User: The target is Protein yippee-like, from Brassicaceae: MGESKTLPKYFYLISKKFVGASGAAFMFSQAMNVVVGPKIGRKLLTGSYVVEDVMCSKCGEKLGWKYVETFNLKQRYKEGMFVIEKLKLTKKY

The starting antibody Fv, numbered sequentially along each chain: VH: EVQLVESGGGLVQPGGSLRLSCAASGFTFTDYFIHWVRQSPGKGLEWVARIYPKFLTTRYADSVKGRFTISADTSKNTAYLQMNSLRAEDTAIYYCSRASPKSDLGFDYWGQGTLVTVSS VL: DIQMTQSPILLSASVGDRVTITCRASQDVQDQVAWYQQRTNGSPRLLIYSASNLYSGVPSRFSGSRSGTDFTLTISSLQPEDIADYYCQQLYRSRTTFGAGTKVEIK

Folding the sequences together gives this model.
Amino acid sequence: MGESKTLPKYFYLISKKFVGASGAAFMFSQAMNVVVGPKIGRKLLTGSYVVEDVMCSKCGEKLGWKYVETFNLKQRYKEGMFVIEKLKLTKKY
Amino acid sequence: EVQLVESGGGLVQPGGSLRLSCAASGFTFTDYFIHWVRQSPGKGLEWVARIYPKFLTTRYADSVKGRFTISADTSKNTAYLQMNSLRAEDTAIYYCSRASPKSDLGFDYWGQGTLVTVSS
Amino acid sequence: DIQMTQSPILLSASVGDRVTITCRASQDVQDQVAWYQQRTNGSPRLLIYSASNLYSGVPSRFSGSRSGTDFTLTISSLQPEDIADYYCQQLYRSRTTFGAGTKVEIK
Repeated sequence: MGESKTLPKYFYLISKKFVGASGAAFMFSQAMNVVVGPKIGRKLLTGSYVVEDVMCSKCGEKLGWKYVETFNLKQRYKEGMFVIEKLKLTKKY
Repeated sequence: EVQLVESGGGLVQPGGSLRLSCAASGFTFTDYFIHWVRQSPGKGLEWVARIYPKFLTTRYADSVKGRFTISADTSKNTAYLQMNSLRAEDTAIYYCSRASPKSDLGFDYWGQGTLVTVSS
Repeated sequence: DIQMTQSPILLSASVGDRVTITCRASQDVQDQVAWYQQRTNGSPRLLIYSASNLYSGVPSRFSGSRSGTDFTLTISSLQPEDIADYYCQQLYRSRTTFGAGTKVEIK
């Protein structure tokens, strides 16, 4: 109902092969009812990235991150994608 | 063979609009970024926008953000550049090109370009 | 944005000459630089990718190199068909940028 309209929703699952702070994480191309934090640098084994933390727009709970910039051509496809921790997903994803 | 063919250029007055098309063939359209790059005597080659048709994610140069919209129709293997609020400095030859999002190659194929002239 | 400062703007040389075009990035771009040729009335043509790799079908007289943020395109023996404009491009950031170009002409 109106409450489900304000919960985070995620569309176009791309991969279940990511790992976040709480364990397994899924990549999606779209997310609704989220807000993003400041741009921060993050170094991983696959390269450096600029990311934004992704939070629920209603309650502020941290859900995952959004890739903003990549500095490795082989990772460029990640730009604009949302990685959401599995434990944070709702039934409606 | 890989081909990219631009169309939709023409003469338009300042403040006007045009839609460019980039028809692709000879490769899997959804596997590549499609870029628009423009060339003018004053600014040389200038990247404008990209789309990844697989996920419809986009990026824009600051000079066109808010005025131009890149889109794609995967059923037609065609990318589009909707250009609104055109200015004299948007006058250029507009090329589309492709790049693999998973390789270290540059922009390996380019179309022949379409001329956009913004003039009173 | 990352600036790619290309020099010279104009290069006049004779057939058979070794010609060198340089490009300096305003910050580290690793090897993420490509070089393009554009003949009169033509579209850009990829020559070199990842700073030093020759693209398929490009004559072996073309080569690229990197020293830090300095990138070089070399034509070991200039041919008449090499009369063109040449551009460098950084692809390190998604907001890719080009050098201003070098016109190569025959004396």

Expert: Every structure and binding outcome here is computed, and none is measured.

User: The first step pairs heavy-chain T57K and S103E. T57, in CDR-H2, rests on target M81, while S103, in CDR-H3, grazes target L73 and K74. What happens?

Expert: The pair comes out ahead in the prediction and becomes the template. K57 lies against target S29 and M81 and hydrogen-bonds to the S29 and G80 backbone, while E103 remains peripheral. Lysine's reach probably helps, though neither mutation is isolated.

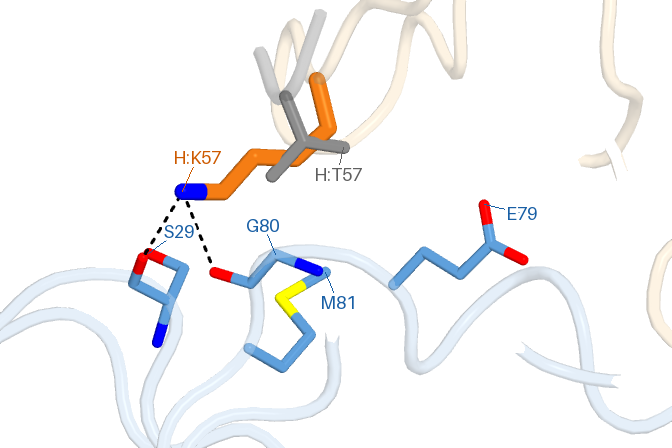
Heavy-chain T57K near target S29, G80 and M81, with the old side chain gray, the new orange and the target blue. Each close-up shows one of several predicted models, with close polar atoms joined by dashes; the text counts only contacts that most of the models share.

User: Next come heavy-chain R59P and light-chain R93K. R59 (CDR-H2) bonds to target E79 and the V68 backbone; R93 (CDR-L3) touches target F71 and salt-bridges E69.

Expert: A much weaker binder is expected, with no reliable pose. Proline cannot make arginine's bonds and may distort the backbone, though either mutation could be responsible.

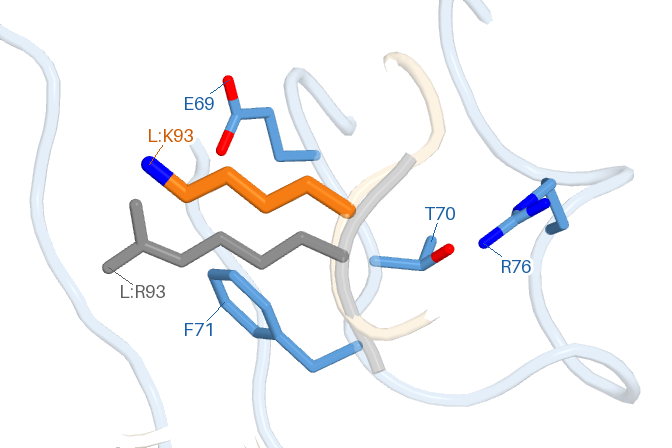
Light-chain R93K near target E69 and F71.

User: What about light-chain Y92M? This CDR-L3 tyrosine leans on target F71, and its backbone bonds to R76.

Expert: The prediction is about level, so the template stays. Methionine keeps both contacts, suggesting that a ring is optional.

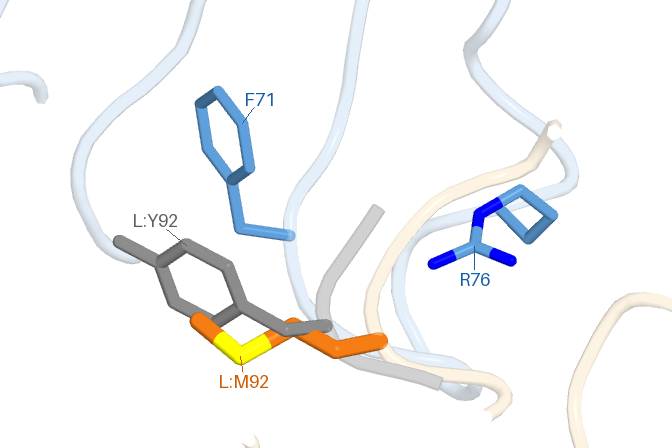
Light-chain Y92M beside target F71 and R76.

User: And heavy-chain F33Y with D104S? F33 (CDR-H1) meets target R76 and Y77; D104 (CDR-H3) touches target K74 and bonds to the L73 and K74 backbone.

Expert: This variant falls behind in the prediction. Y33 bonds to the backbone of target R76 and Y77, but S104 only skims the surface. Losing aspartate's bonds may outweigh that gain.

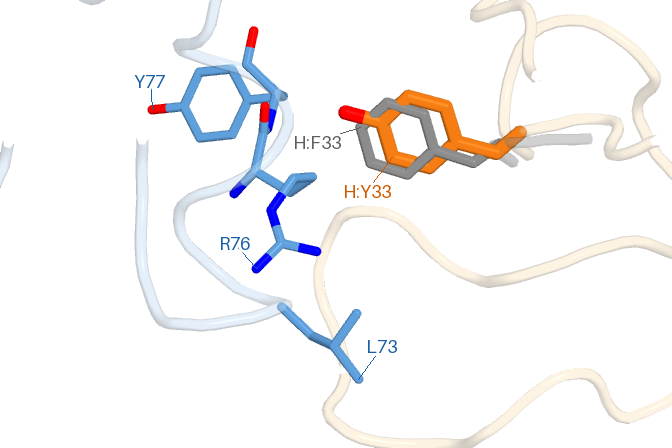
Heavy-chain F33Y near target R76 and Y77.

User: Suppose heavy-chain E103S restores serine where glutamate grazes target L73 and K74, and light-chain Y92W enlarges the ring on target F71?

Expert: That is expected to be a stronger binder, and it is the new template. Both positions keep their contacts. Elsewhere, heavy-chain P101 gains packing and a backbone bond with target Y77, and heavy-chain Y52 reaches target M81, though some other contacts lapse. The loops may settle better.

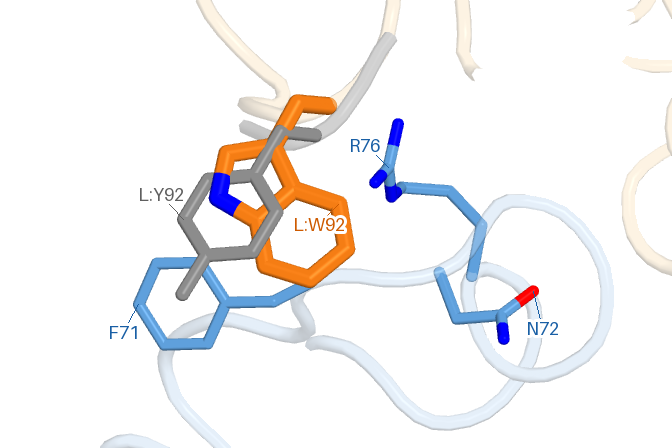
Light-chain Y92W beside target F71 and R76.

User: Now heavy-chain Y52L and light-chain L91Q. Y52 (CDR-H2) contacts target Y77 and M81; L91 (CDR-L3) touches target L73 and bonds through its backbone to R76.

Expert: Predicted binding hardly moves, and the template stands. Q91 preserves both contacts, while L52 only brushes target M81. New contacts, including heavy-chain F55 against target Y12, may compensate.

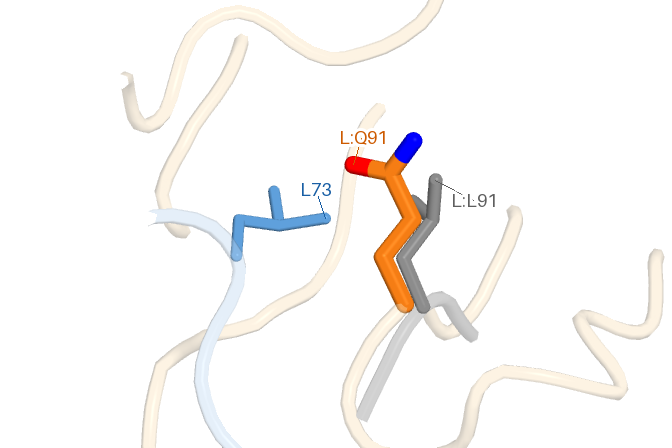
Light-chain L91Q beside target L73.

User: How about heavy-chain R59F with light-chain L91D, replacing the arginine bonded to target V68 and E79 and the leucine on target L73?

Expert: They come out behind in the prediction. D91 adds a salt bridge to target R76, but F59 merely rests against target E79. Arginine's lost bonds plausibly cost more than the new bridge returns.

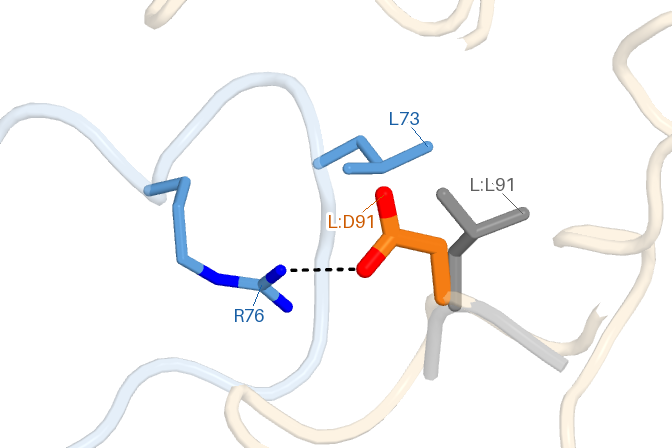
Light-chain L91D near target L73 and R76.

User: What does light-chain W92M do? The tryptophan sits on target F71, its backbone bonded to R76.

Expert: It pulls ahead in the prediction and is carried forward. M92 keeps both contacts, and light-chain Q32 gains a bond to the target F71 backbone while losing packing on L73. A slimmer side chain may let Q32 settle. Methionine made no difference earlier, but that was against tyrosine and with heavy-chain E103 present.

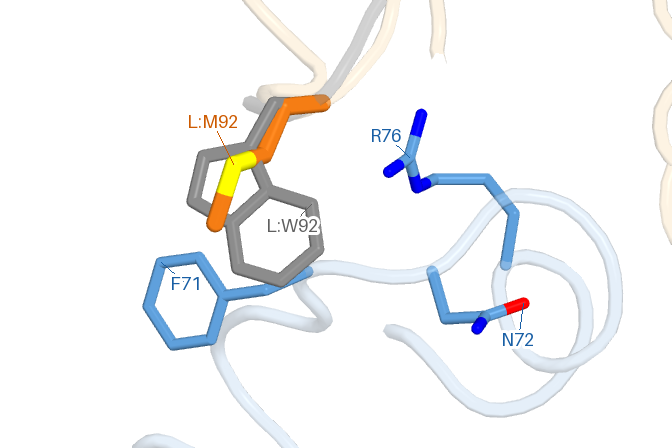
Light-chain W92M near target F71, N72 and R76.

User: Then light-chain Q32E, in CDR-L1, where glutamine bonds to the backbone of target F71 and L73?

Expert: The prediction puts it far behind. E32 touches target N72 and keeps the L73 bond but loses the F71 one. The likely reason is that glutamine can donate a hydrogen bond to a backbone carbonyl, whereas charged glutamate only accepts.

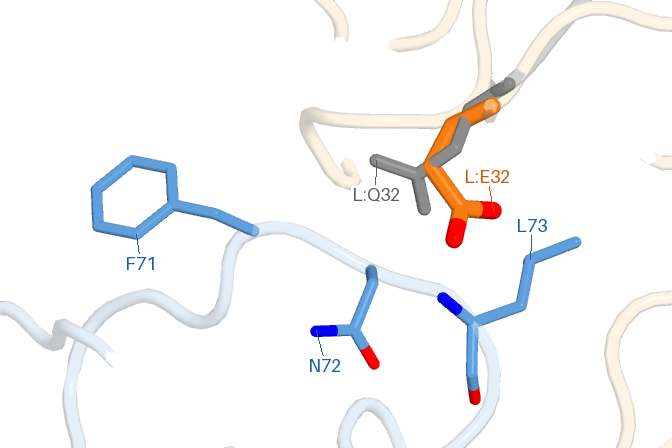
Light-chain Q32E beside target F71, N72 and L73.

User: Take heavy-chain S103I and D104T. S103 skims target L73 and K74, and D104 lies against K74.

Expert: Expect a much weaker binder. I103 gains nothing, T104 shifts to target L73, and heavy-chain P101 loses its hold on target Y77. Two beta-branched residues may reshape the loop.

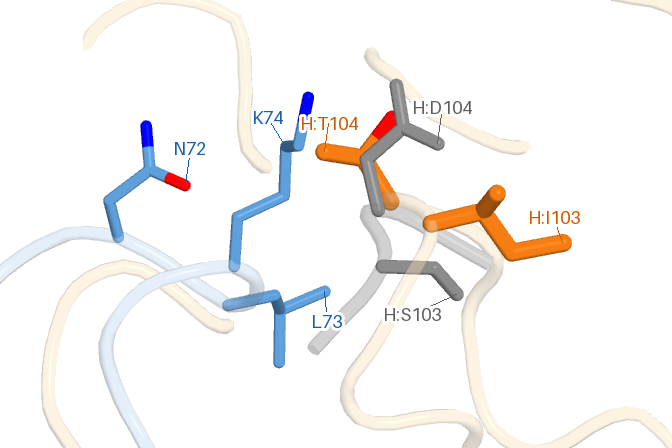
Heavy-chain S103I and D104T near target L73 and K74.

User: What if heavy-chain K102S, at a CDR-H3 lysine touching target Y77, accompanies light-chain Q32E, at the glutamine bonded to target F71 and L73?

Expert: The pair lands far behind in the prediction, without a dependable pose. Q32E is already costly alone, so the effect of K102S is unclear.

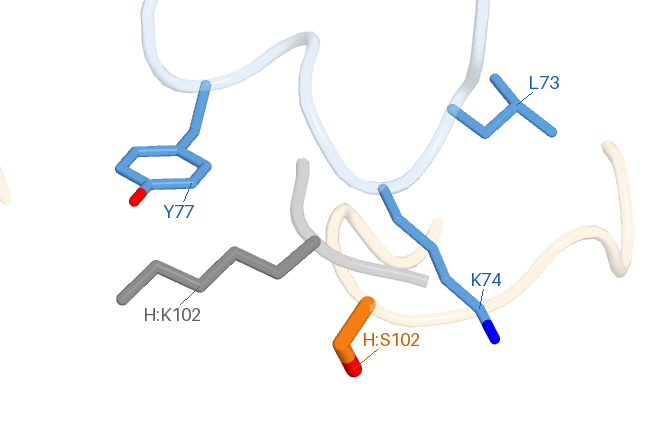
Heavy-chain K102S near target K74 and Y77.

User: Next, heavy-chain F33L and K57D. F33 rests on target R76, and K57 engages target S29, G80 and M81.

Expert: Much weaker binding is predicted, and no convincing pose emerges. Aspartate lacks lysine's reach and donor group, and leucine loses the flat face against R76; either could matter.

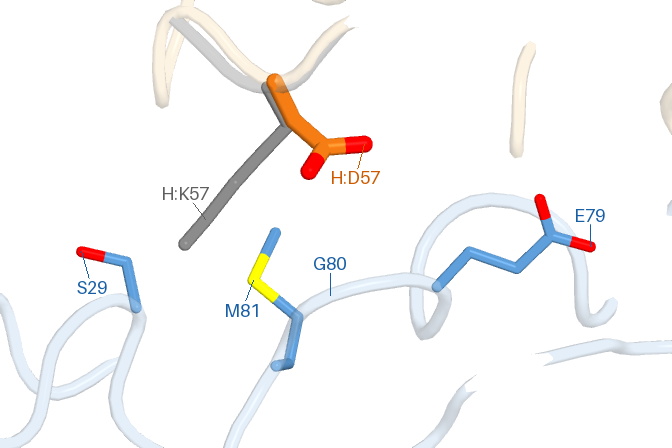
Heavy-chain K57D laid onto the template's pose, near target S29, E79 and G80.

User: And heavy-chain F55R with R59N? F55 (CDR-H2) nestles against target I14, S29 and M81, while R59 bonds to target V68 and E79.

Expert: These trail far behind in the prediction, again with no trustworthy pose. A charge probably suits that largely hydrophobic patch poorly, and asparagine cannot form R59's salt bridge.

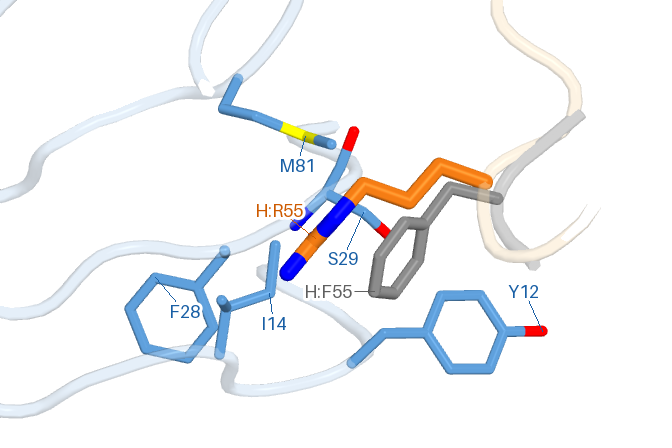
Heavy-chain F55R laid onto the template's pose, near target I14, S29 and M81.

User: Consider heavy-chain K102E and D104Q, whose current residues touch target Y77 and K74 respectively.

Expert: The variant is expected to bind much more weakly. E102 makes no lasting contact, Q104 only grazes the target, and heavy-chain P101 loses its backbone bond to target Y77. The altered charges may displace CDR-H3.

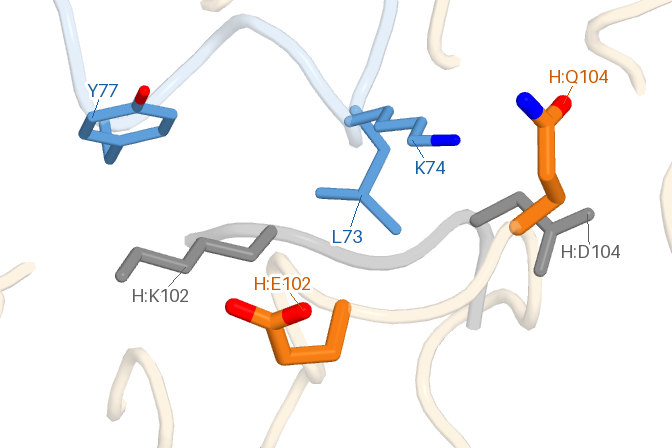
Heavy-chain K102E and D104Q near target K74 and Y77.

User: What about heavy-chain G106P with light-chain R93V? G106 (CDR-H3) has no stable target contact; R93 touches target F71 and salt-bridges E69.

Expert: This pair moves ahead in the prediction and becomes the template. V93 keeps the F71 contact without the bridge, and P106 makes no steady contact. The contacts don't explain the gain, though proline might stiffen the loop.

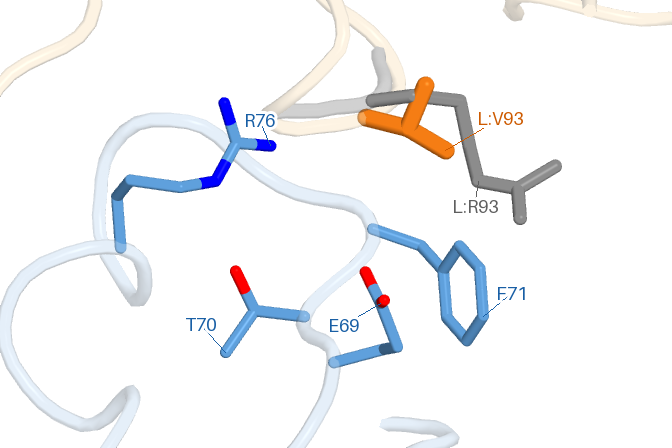
Light-chain R93V beside target E69 and F71.

User: How does heavy-chain K57E fare, given lysine's packing on target S29 and M81 and bonds to the S29 and G80 backbone?

Expert: It is expected to be a weaker binder. E57 loses those interactions and only brushes target E79 and G80. Glutamate cannot donate to backbone carbonyls, and E79 may repel it.

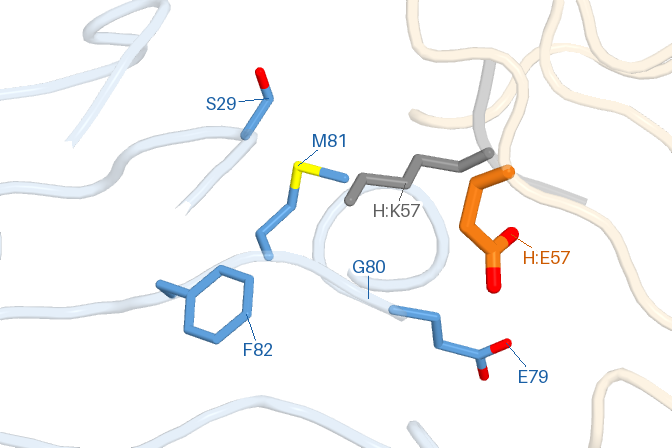
Heavy-chain K57E near target S29, E79, G80 and M81.

User: And heavy-chain F55W with S103A? F55 now contacts target Y12, I14, S29 and M81; S103 grazes target L73 and K74.

Expert: They finish behind in the prediction. W55 trades target Y12 for Y77, A103 drifts out of contact, and heavy-chain P101 loses its backbone bond to target Y77. The larger ring may crowd its neighbors, though alanine could contribute.

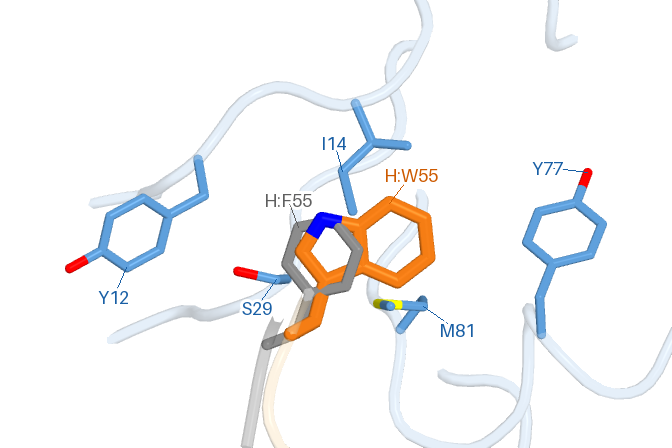
Heavy-chain F55W among target Y12, I14, Y77 and M81.

User: Which design is best overall?

Expert: The one carrying heavy-chain T57K and G106P with light-chain Y92M and R93V. It is predicted to bind far more strongly than the start, with a confidently modelled interface: VH: EVQLVESGGGLVQPGGSLRLSCAASGFTFTDYFIHWVRQSPGKGLEWVARIYPKFLKTRYADSVKGRFTISADTSKNTAYLQMNSLRAEDTAIYYCSRASPKSDLPFDYWGQGTLVTVSS VL: DIQMTQSPILLSASVGDRVTITCRASQDVQDQVAWYQQRTNGSPRLLIYSASNLYSGVPSRFSGSRSGTDFTLTISSLQPEDIADYYCQQLMVSRTTFGAGTKVEIK

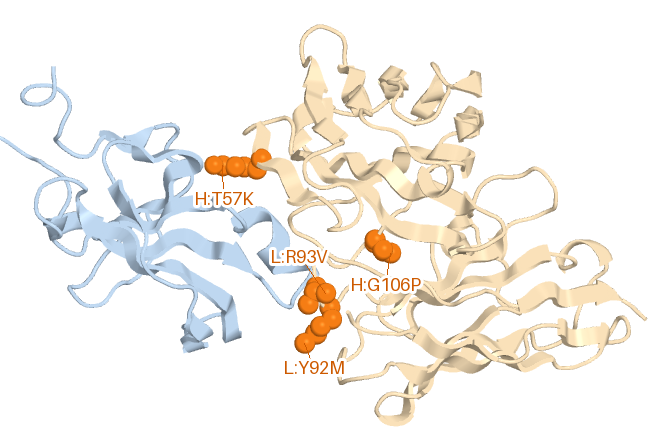
The final complex, target pale blue and binder pale orange, with side chains that differ from the start as orange spheres.

User: What does this target want from a binder?

Expert: The predictions favor hydrogen-bond donors facing its exposed backbone: heavy-chain K57 at target S29 and G80, and light-chain Q32 at target F71 and L73. These have the clearest support, since glutamate alone at either position weakens predicted binding.

They also favor nonpolar packing, with heavy-chain F55 on target Y12, I14 and M81, and light-chain M92 and V93 on target F71. Heavy-chain R50 and R59 supply positive charge for target E79, heavy-chain F33 and the light-chain 91 and 92 backbone hold target R76, and heavy-chain P101, K102 and D104 meet target Y77 and K74.

Avoid acids at heavy-chain 57 and light-chain 32. On the less certain evidence of paired mutations, also avoid replacing heavy-chain R59 or D104, or putting charge or extra bulk at heavy-chain 55.